# A minibinder against the β-strands of a bacterial HSP20 family protein

The starting design was a 73-residue helical minibinder that sat against the β-strands of its target, a bacterial HSP20 family protein. All structures and rankings here came from computational predictions of the interface, and no affinity was measured.

Target sequence: MNYIKIRFGSGFDHSRSCGRSVSDMFGSVNPMFSLGQRRWNPPMDIYETEDEIIILAEIAGVEKENLEIEISHKAIRIHGTRNCNIAMENTTYRLAEIFYGCFERVLFLPTTIDTEKVNASYSNGFLEIHLSKQNHTGIHKVEIQSD

Starting binder: PNEEDYKEFLTWVIAMKLGMSEKEVERRLKRVFKRLEGNKEFRRAILTNIDAYAVLEKFRDDFKLEGLDVFNQ

A model of the two together, with the target as the first chain:
């Protein structure tokens, strides 16, 4: 169950953290945790090349501080929060298609990846993640993960 | 794609979301997979659908029968 976490602005070496202490226990009591109607799924593409898996996520408006990526050999979790910064006083919606609030995508990777060769960038509203496939011609032991 | 790898993946997702041990989730998930072994839609979903929540939502009732409903409020 060990994942490498990526937080922009803090670097790759951030310790593993999970801010889920109260969300699943008090969802209907706390407005933040009753955001079932305010969850959204970012559009994503996954490309596979000979050497890589490339994930492109359209998450414009998500602040880097509110974006977290967890990567294992076989899975990727992308989660965070998008907040609306428009003051709503004297404002009338004419078209309301943008979703705000928490998002979480947990995706199965079609091949095993090397968690030590991960590149992630976030610009122009797109999160771009490059995952190198695990290619071995020698005898290797997969590091035993703490579980 | 490998069915066992997908089961391991779902075990991790469910354990994380429900705060259960992976061993307990794996035990219950084996019963879900057994119940659905003849279901063509389920087999297609786990072989082609990489989004855990799409699969868990589509077959929510089957996961719920084993206490593995990640969407419970």
């Amino acid at each position: 169950m060990n994942y490498i976490k990526i937080r922009f602005g803090s670097g790759f070496d951030h310790s593993r953290s999970c801010g889920r202490s109260v969300s699943d226990m008090f969802g209907s009591v706390n407005p933040m945790f009753s955001l079932g109607q305010r969850r959204w799924n970012p559009p994503m593409d996954i490309y596979e090349t000979e050497d890589e898996i490339i994930i492109l996520a359209e998450i414009a408006g998500v602040e880097k501080e509110n974006l977290e990526i967890e990567i294992s050999h076989k899975a990727i979790r992308i989660h965070g929060t998008r907040n609306c910064n428009i003051a709503m006083e004297n404002t009338t919606y004419r078209l309301a298609e943008i979703f705000y609030g928490c998002f979480e995508r947990v995706l199965f990777l079609p091949t095993t990846i090397d968690t030590e060769k991960v590149n992630a960038s976030y610009s122009n509203g797109f999160l771009e993640i490059h995952l190198s496939k695990q290619n071995h011609t020698g005898i290797h032991k997969v590091e035993i993960q703490s579980d | 794609p490998n069915e066992e790898d997908y089961k391991e993946f779902l075990t991790w997702v469910i354990a994380m979301k429900l705060g259960m041990s992976e061993k307990e989730v794996e035990r219950r998930l084996k019963r879900v997979f057994k119940r659905l072994e003849g279901n063509k839609e389920f087999r297609r979903a786990i072989l082609t659908n990489i989004d855990a929540y799409a699969v868990l939502e589509k077959f929510r009732d089957d996961f719920k029968l084993e206490g593995l409903d990640v969407f419970n409020q």

The binder's first helix laid Tyr6, Phe9, Trp12 and Val13 across a hydrophobic patch around target Ala75, Val106 and Phe108. On either side, binder Asp5 and Lys17 formed salt bridges with target Lys74 and Glu104, respectively. Binder residues 50 to 53, leading into helix 4, ran alongside a target strand, with backbone hydrogen bonds from Ile50 to target Phe108 and from Ala52 to target Val106.

A script chose the binder mutations, and each candidate was compared with the incumbent, the best design up to that point.

## Helix 1 and the hydrophobic patch

The first candidate, D5N/E22Y, changed the aspartate paired with target Lys74 and a helix 2 glutamate that grazed target Met1. It ranked lower. Asn5 still lay against target Lys74 and Phe108 but made no salt bridge, and Tyr22 found no stable partner. The lost charge pair was a plausible cause, though neither mutation was tested alone.

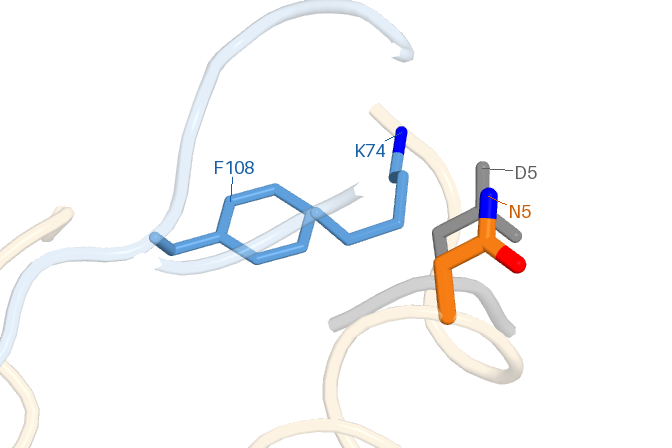
D5N beside target Lys74 and Phe108, with the old side chain in gray, the new one in orange and target residues in blue. Each close-up shows one of several predicted models, with close polar atoms joined by dashes; the description keeps to bonds found in a majority of the models.

F9V replaced a ring that rested on target Ala75, Val106, Leu107 and Phe108. This was expected to enhance affinity, and the candidate became the incumbent. Val9 touched target Met1, Ala75 and Phe108, while binder Trp12 gained packing against target Glu70 and binder Ala52 against target Val106. The smaller side chain probably let its neighbors settle closer.

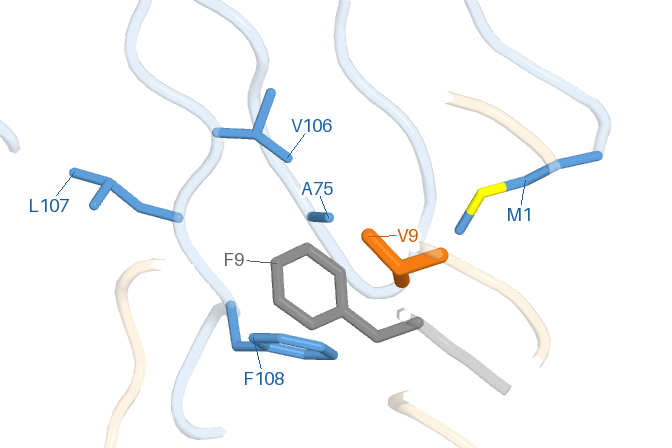
F9V among target Met1, Ala75, Val106, Leu107 and Phe108.

V9D/M16L altered that valine along with the methionine lying on target Arg77. The candidate ranked far lower. No reliable bound arrangement emerged, so its contacts could not be read. Burying a carboxylate in a hydrophobic patch is costly, which made Asp9 the likelier culprit, but Leu16 may have contributed.

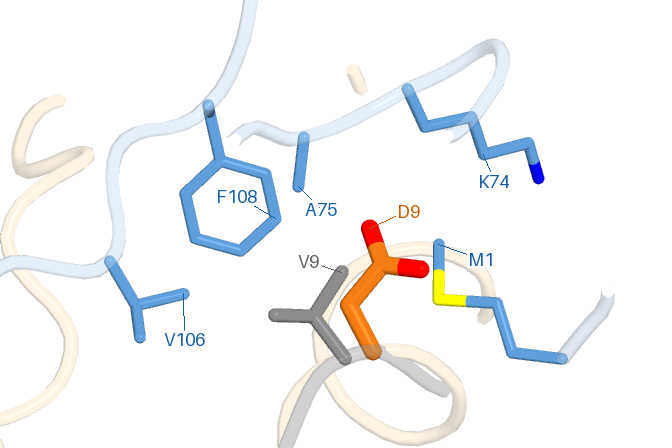
V9D overlaid on the incumbent's pose, near target Met1, Lys74, Ala75, Val106 and Phe108.

D5E/V9F lengthened the acid paired with target Lys74 and restored the ring where valine touched target Met1, Ala75 and Phe108. The pair was expected to reduce affinity. Glu5 kept the salt bridge and Phe9 regained its old contacts, but binder Glu8 lost its bridge to target Lys74, and binder Trp12 left target Glu70. This fitted the idea that phenylalanine crowded the site.

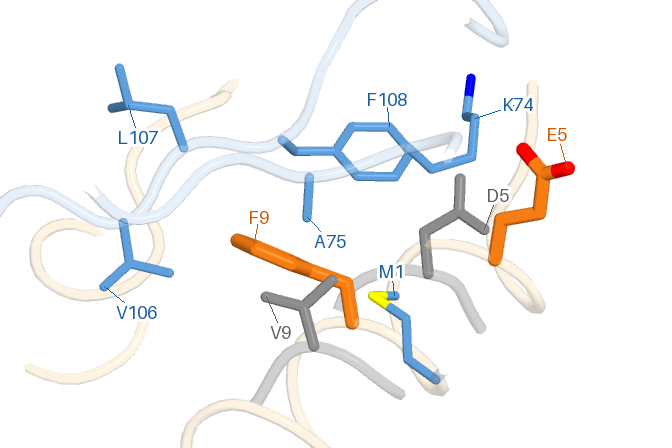
D5E/V9F with target residues including Lys74, Ala75, Val106 and Phe108.

Y6K/S21D exchanged a tyrosine on target Phe108 and a loop serine with no lasting target contact. It ranked higher, and both mutations were carried forward. Lys6 still leaned on target Phe108, while Asp21 stayed off the interface. Binder Pro1 moved from target Phe108 to Leu109 and Pro110, and binder Val9 reached target Lys74. Better seating of the N-terminus may have helped, but neither mutation could be credited separately.

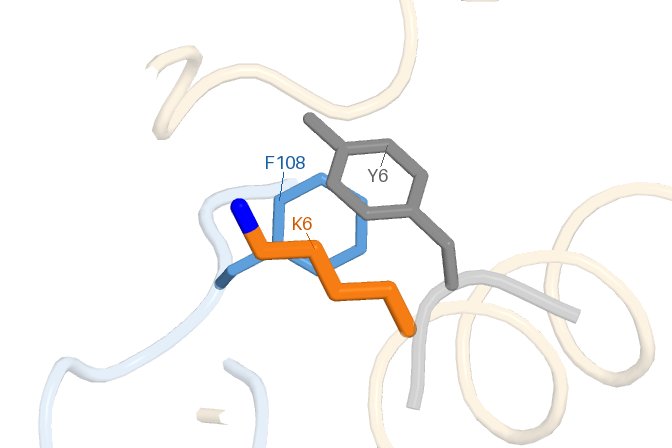
Y6K next to target Phe108.

## The strand-pairing loop and its neighbors

D51Y replaced the loop aspartate that bridged to target Arg105 and lay against target Leu107. Predicted affinity fell sharply. The binder shifted, and Tyr51 touched target Val29 instead of either former partner. The salt bridge may have been holding the loop in register.

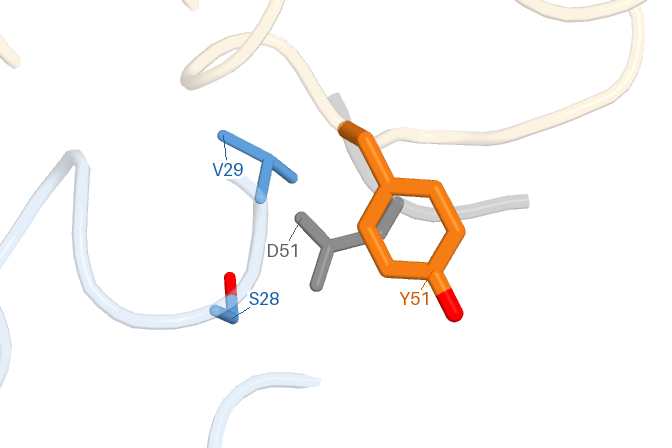
D51Y near target Ser28 and Val29, with the incumbent overlaid on the new pose.

N49D put a charge on a loop residue that only brushed target Phe108. The ranking was essentially unchanged, so the incumbent stayed. Asp49 was just as peripheral, which probably explained the tolerance.

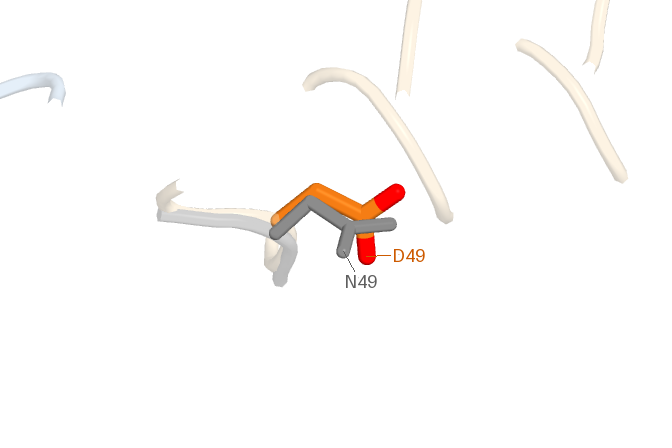
N49D, with no target residue near enough to be drawn.

K6R/A52G changed the lysine on target Phe108 and the alanine nestled against target Val106 and Phe108. This candidate ranked far lower. Arg6 retained its contact and Gly52 kept the backbone hydrogen bond, but the alanine's packing vanished, and binder Pro1 left target Leu109 and Pro110. Glycine may have opened a gap and loosened helix 4, although an effect of the arginine could not be excluded.

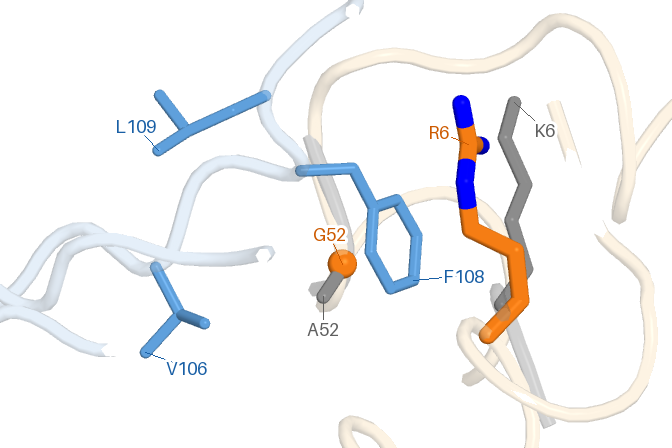
K6R/A52G with target Val106, Phe108 and Leu109.

K6N/E22R replaced the same lysine and the glutamate that now hydrogen-bonded to the backbone of target Met1. Together they were expected to reduce affinity. Asn6 still met target Phe108, but Arg22 merely skimmed target Met1, and binder Pro1 again lost both partners. Either loss could have mattered.

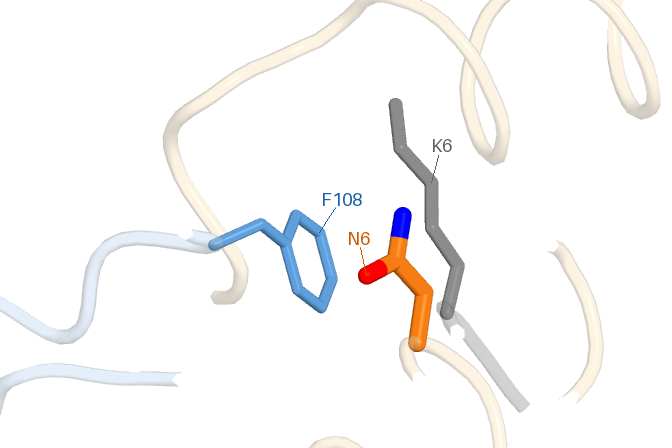
K6N beside target Phe108.

In D5N/A52S, the mutations fell on the salt-bridge partner of target Lys74 and the alanine against target Val106 and Phe108. The result ranked lower. Ser52 preserved the packing and added a hydrogen bond to the backbone of target Val106, while Asn5 hydrogen-bonded to target Lys74. The new bonds apparently did not repay the lost charge pair, the burial of a hydroxyl, or both.

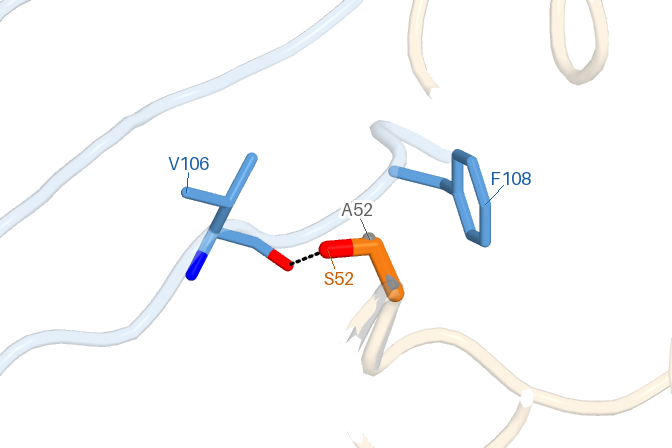
A52S against target Val106 and Phe108.

## Helices 1 and 4 along the target strand

P1Q/V9F changed the proline on target Leu109 and Pro110 and the valine among target Met1, Lys74, Ala75 and Phe108. It was expected to reduce affinity greatly. Gln1 made no persistent contact, and with Phe9 back, binder Trp12 again lost target Glu70, while binder Leu10 lost target Phe108. Crowding and a released N-terminus may have compounded each other.

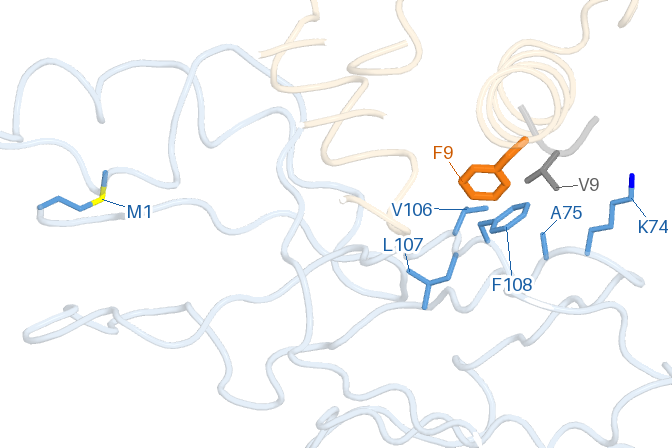
V9F with target residues including Lys74, Ala75, Val106 and Phe108.

Y53L replaced a helix 4 tyrosine that hydrogen-bonded to target Glu104 and lay on both it and target Val106. The candidate ranked higher and became the incumbent. Leu53 gave up the hydrogen bond but fitted against target Glu104, Arg105 and Val106, suggesting that shape mattered more here than the hydroxyl. Binder Pro1 lost target Leu109, so that contact seemed dispensable.

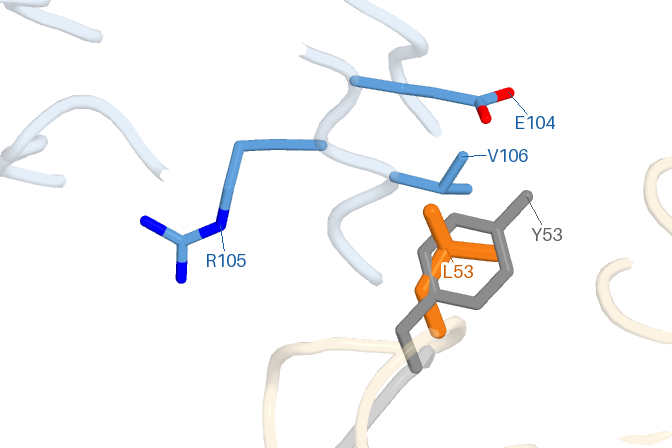
Y53L along target Glu104, Arg105 and Val106.

D51Q put a neutral amide in place of the aspartate engaging target Arg105 and Leu107. It ranked far below the incumbent. The binder moved, and Gln51 had no steady partner, so polarity alone appeared insufficient.

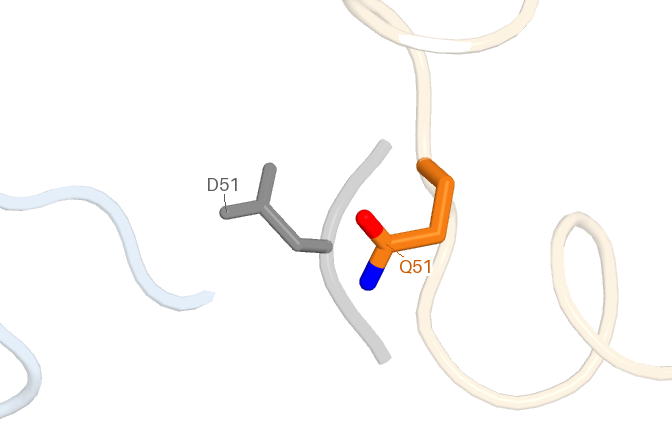
D51Q with the incumbent overlaid on the new pose and no target residue close enough to show.

D5W/V13Q changed the aspartate paired with target Lys74 and the valine resting on target Val106. A large reduction in affinity was predicted. The binder could not be placed with confidence. Losing a salt bridge and making a hydrophobic contact polar were both plausible causes.

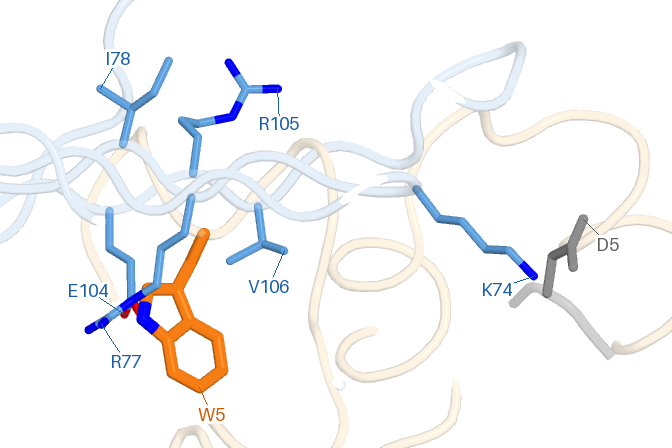
D5W overlaid on the incumbent's pose, with target residues including Lys74, Arg77, Glu104 and Val106.

D51A trimmed the side chain contacting target Arg105 and Leu107 to a methyl group. It ranked far lower. The pose shifted, and Ala51 held no stable contact. Aromatic, polar and small replacements had now behaved alike, pointing to the missing carboxylate as the common cause.

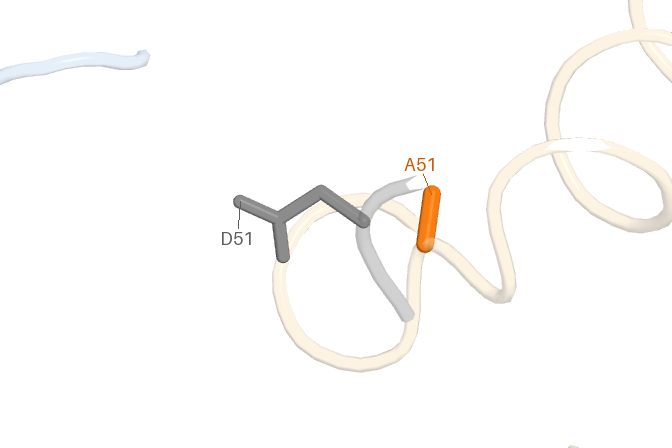
D51A with the incumbent superimposed on the new pose and no target residue within drawing range.

V9P/K17V altered the valine against target Lys74, Ala75 and Phe108 and the lysine bridged to target Glu104. The combination was expected to reduce affinity substantially. Pro9 no longer reached target Ala75, Val17 hardly met the target, and the salt bridges from binder positions 5 and 17 both disappeared. Proline may also have distorted helix 1, though the two mutations' effects were not separated.

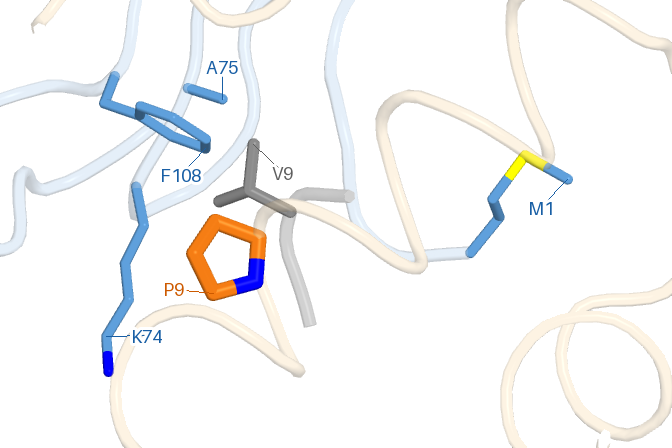
V9P near target Met1, Lys74, Ala75 and Phe108.

## The interface as a whole

The best design carried Y6K/F9V/S21D/Y53L. It ranked far higher than the start, and its interface was predicted with confidence.

Final binder: PNEEDKKEVLTWVIAMKLGMDEKEVERRLKRVFKRLEGNKEFRRAILTNIDALAVLEKFRDDFKLEGLDVFNQ

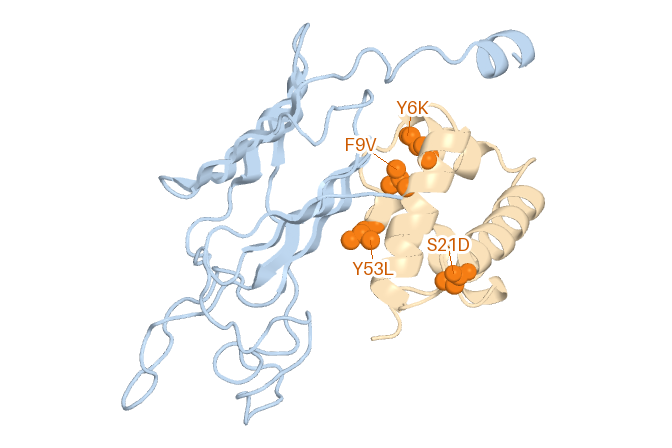
The final complex, with the target in pale blue, the binder in pale orange and the side chains changed from the start as orange spheres.

Along the target strand, the predictions favored backbone pairing through binder Ile50 and Ala52, with Asp51 facing target Arg105. That aspartate was the best-supported requirement, since every single replacement tried ranked far lower and shifted the pose. Leucine was preferred to tyrosine at binder position 53, and candidates with glycine or serine at 52 lost ground, though each carried a second mutation.

On helix 1, they favored a compact hydrophobic valine at position 9, with Leu10, Trp12 and Val13 covering the surface around target Ala75, Val106 and Phe108. Complementary charges flanked that patch, with binder Asp5 and Glu8 at target Lys74 and binder Lys17 at target Glu104. Binder Lys6 and Asp21 were supported only as a pair. The main things to avoid were removing the acid at 51 and placing a bulky ring at 9. Paired mutations also argued, less directly, against aspartate or proline at 9, a polar residue at 13, and giving up the flanking salt bridges.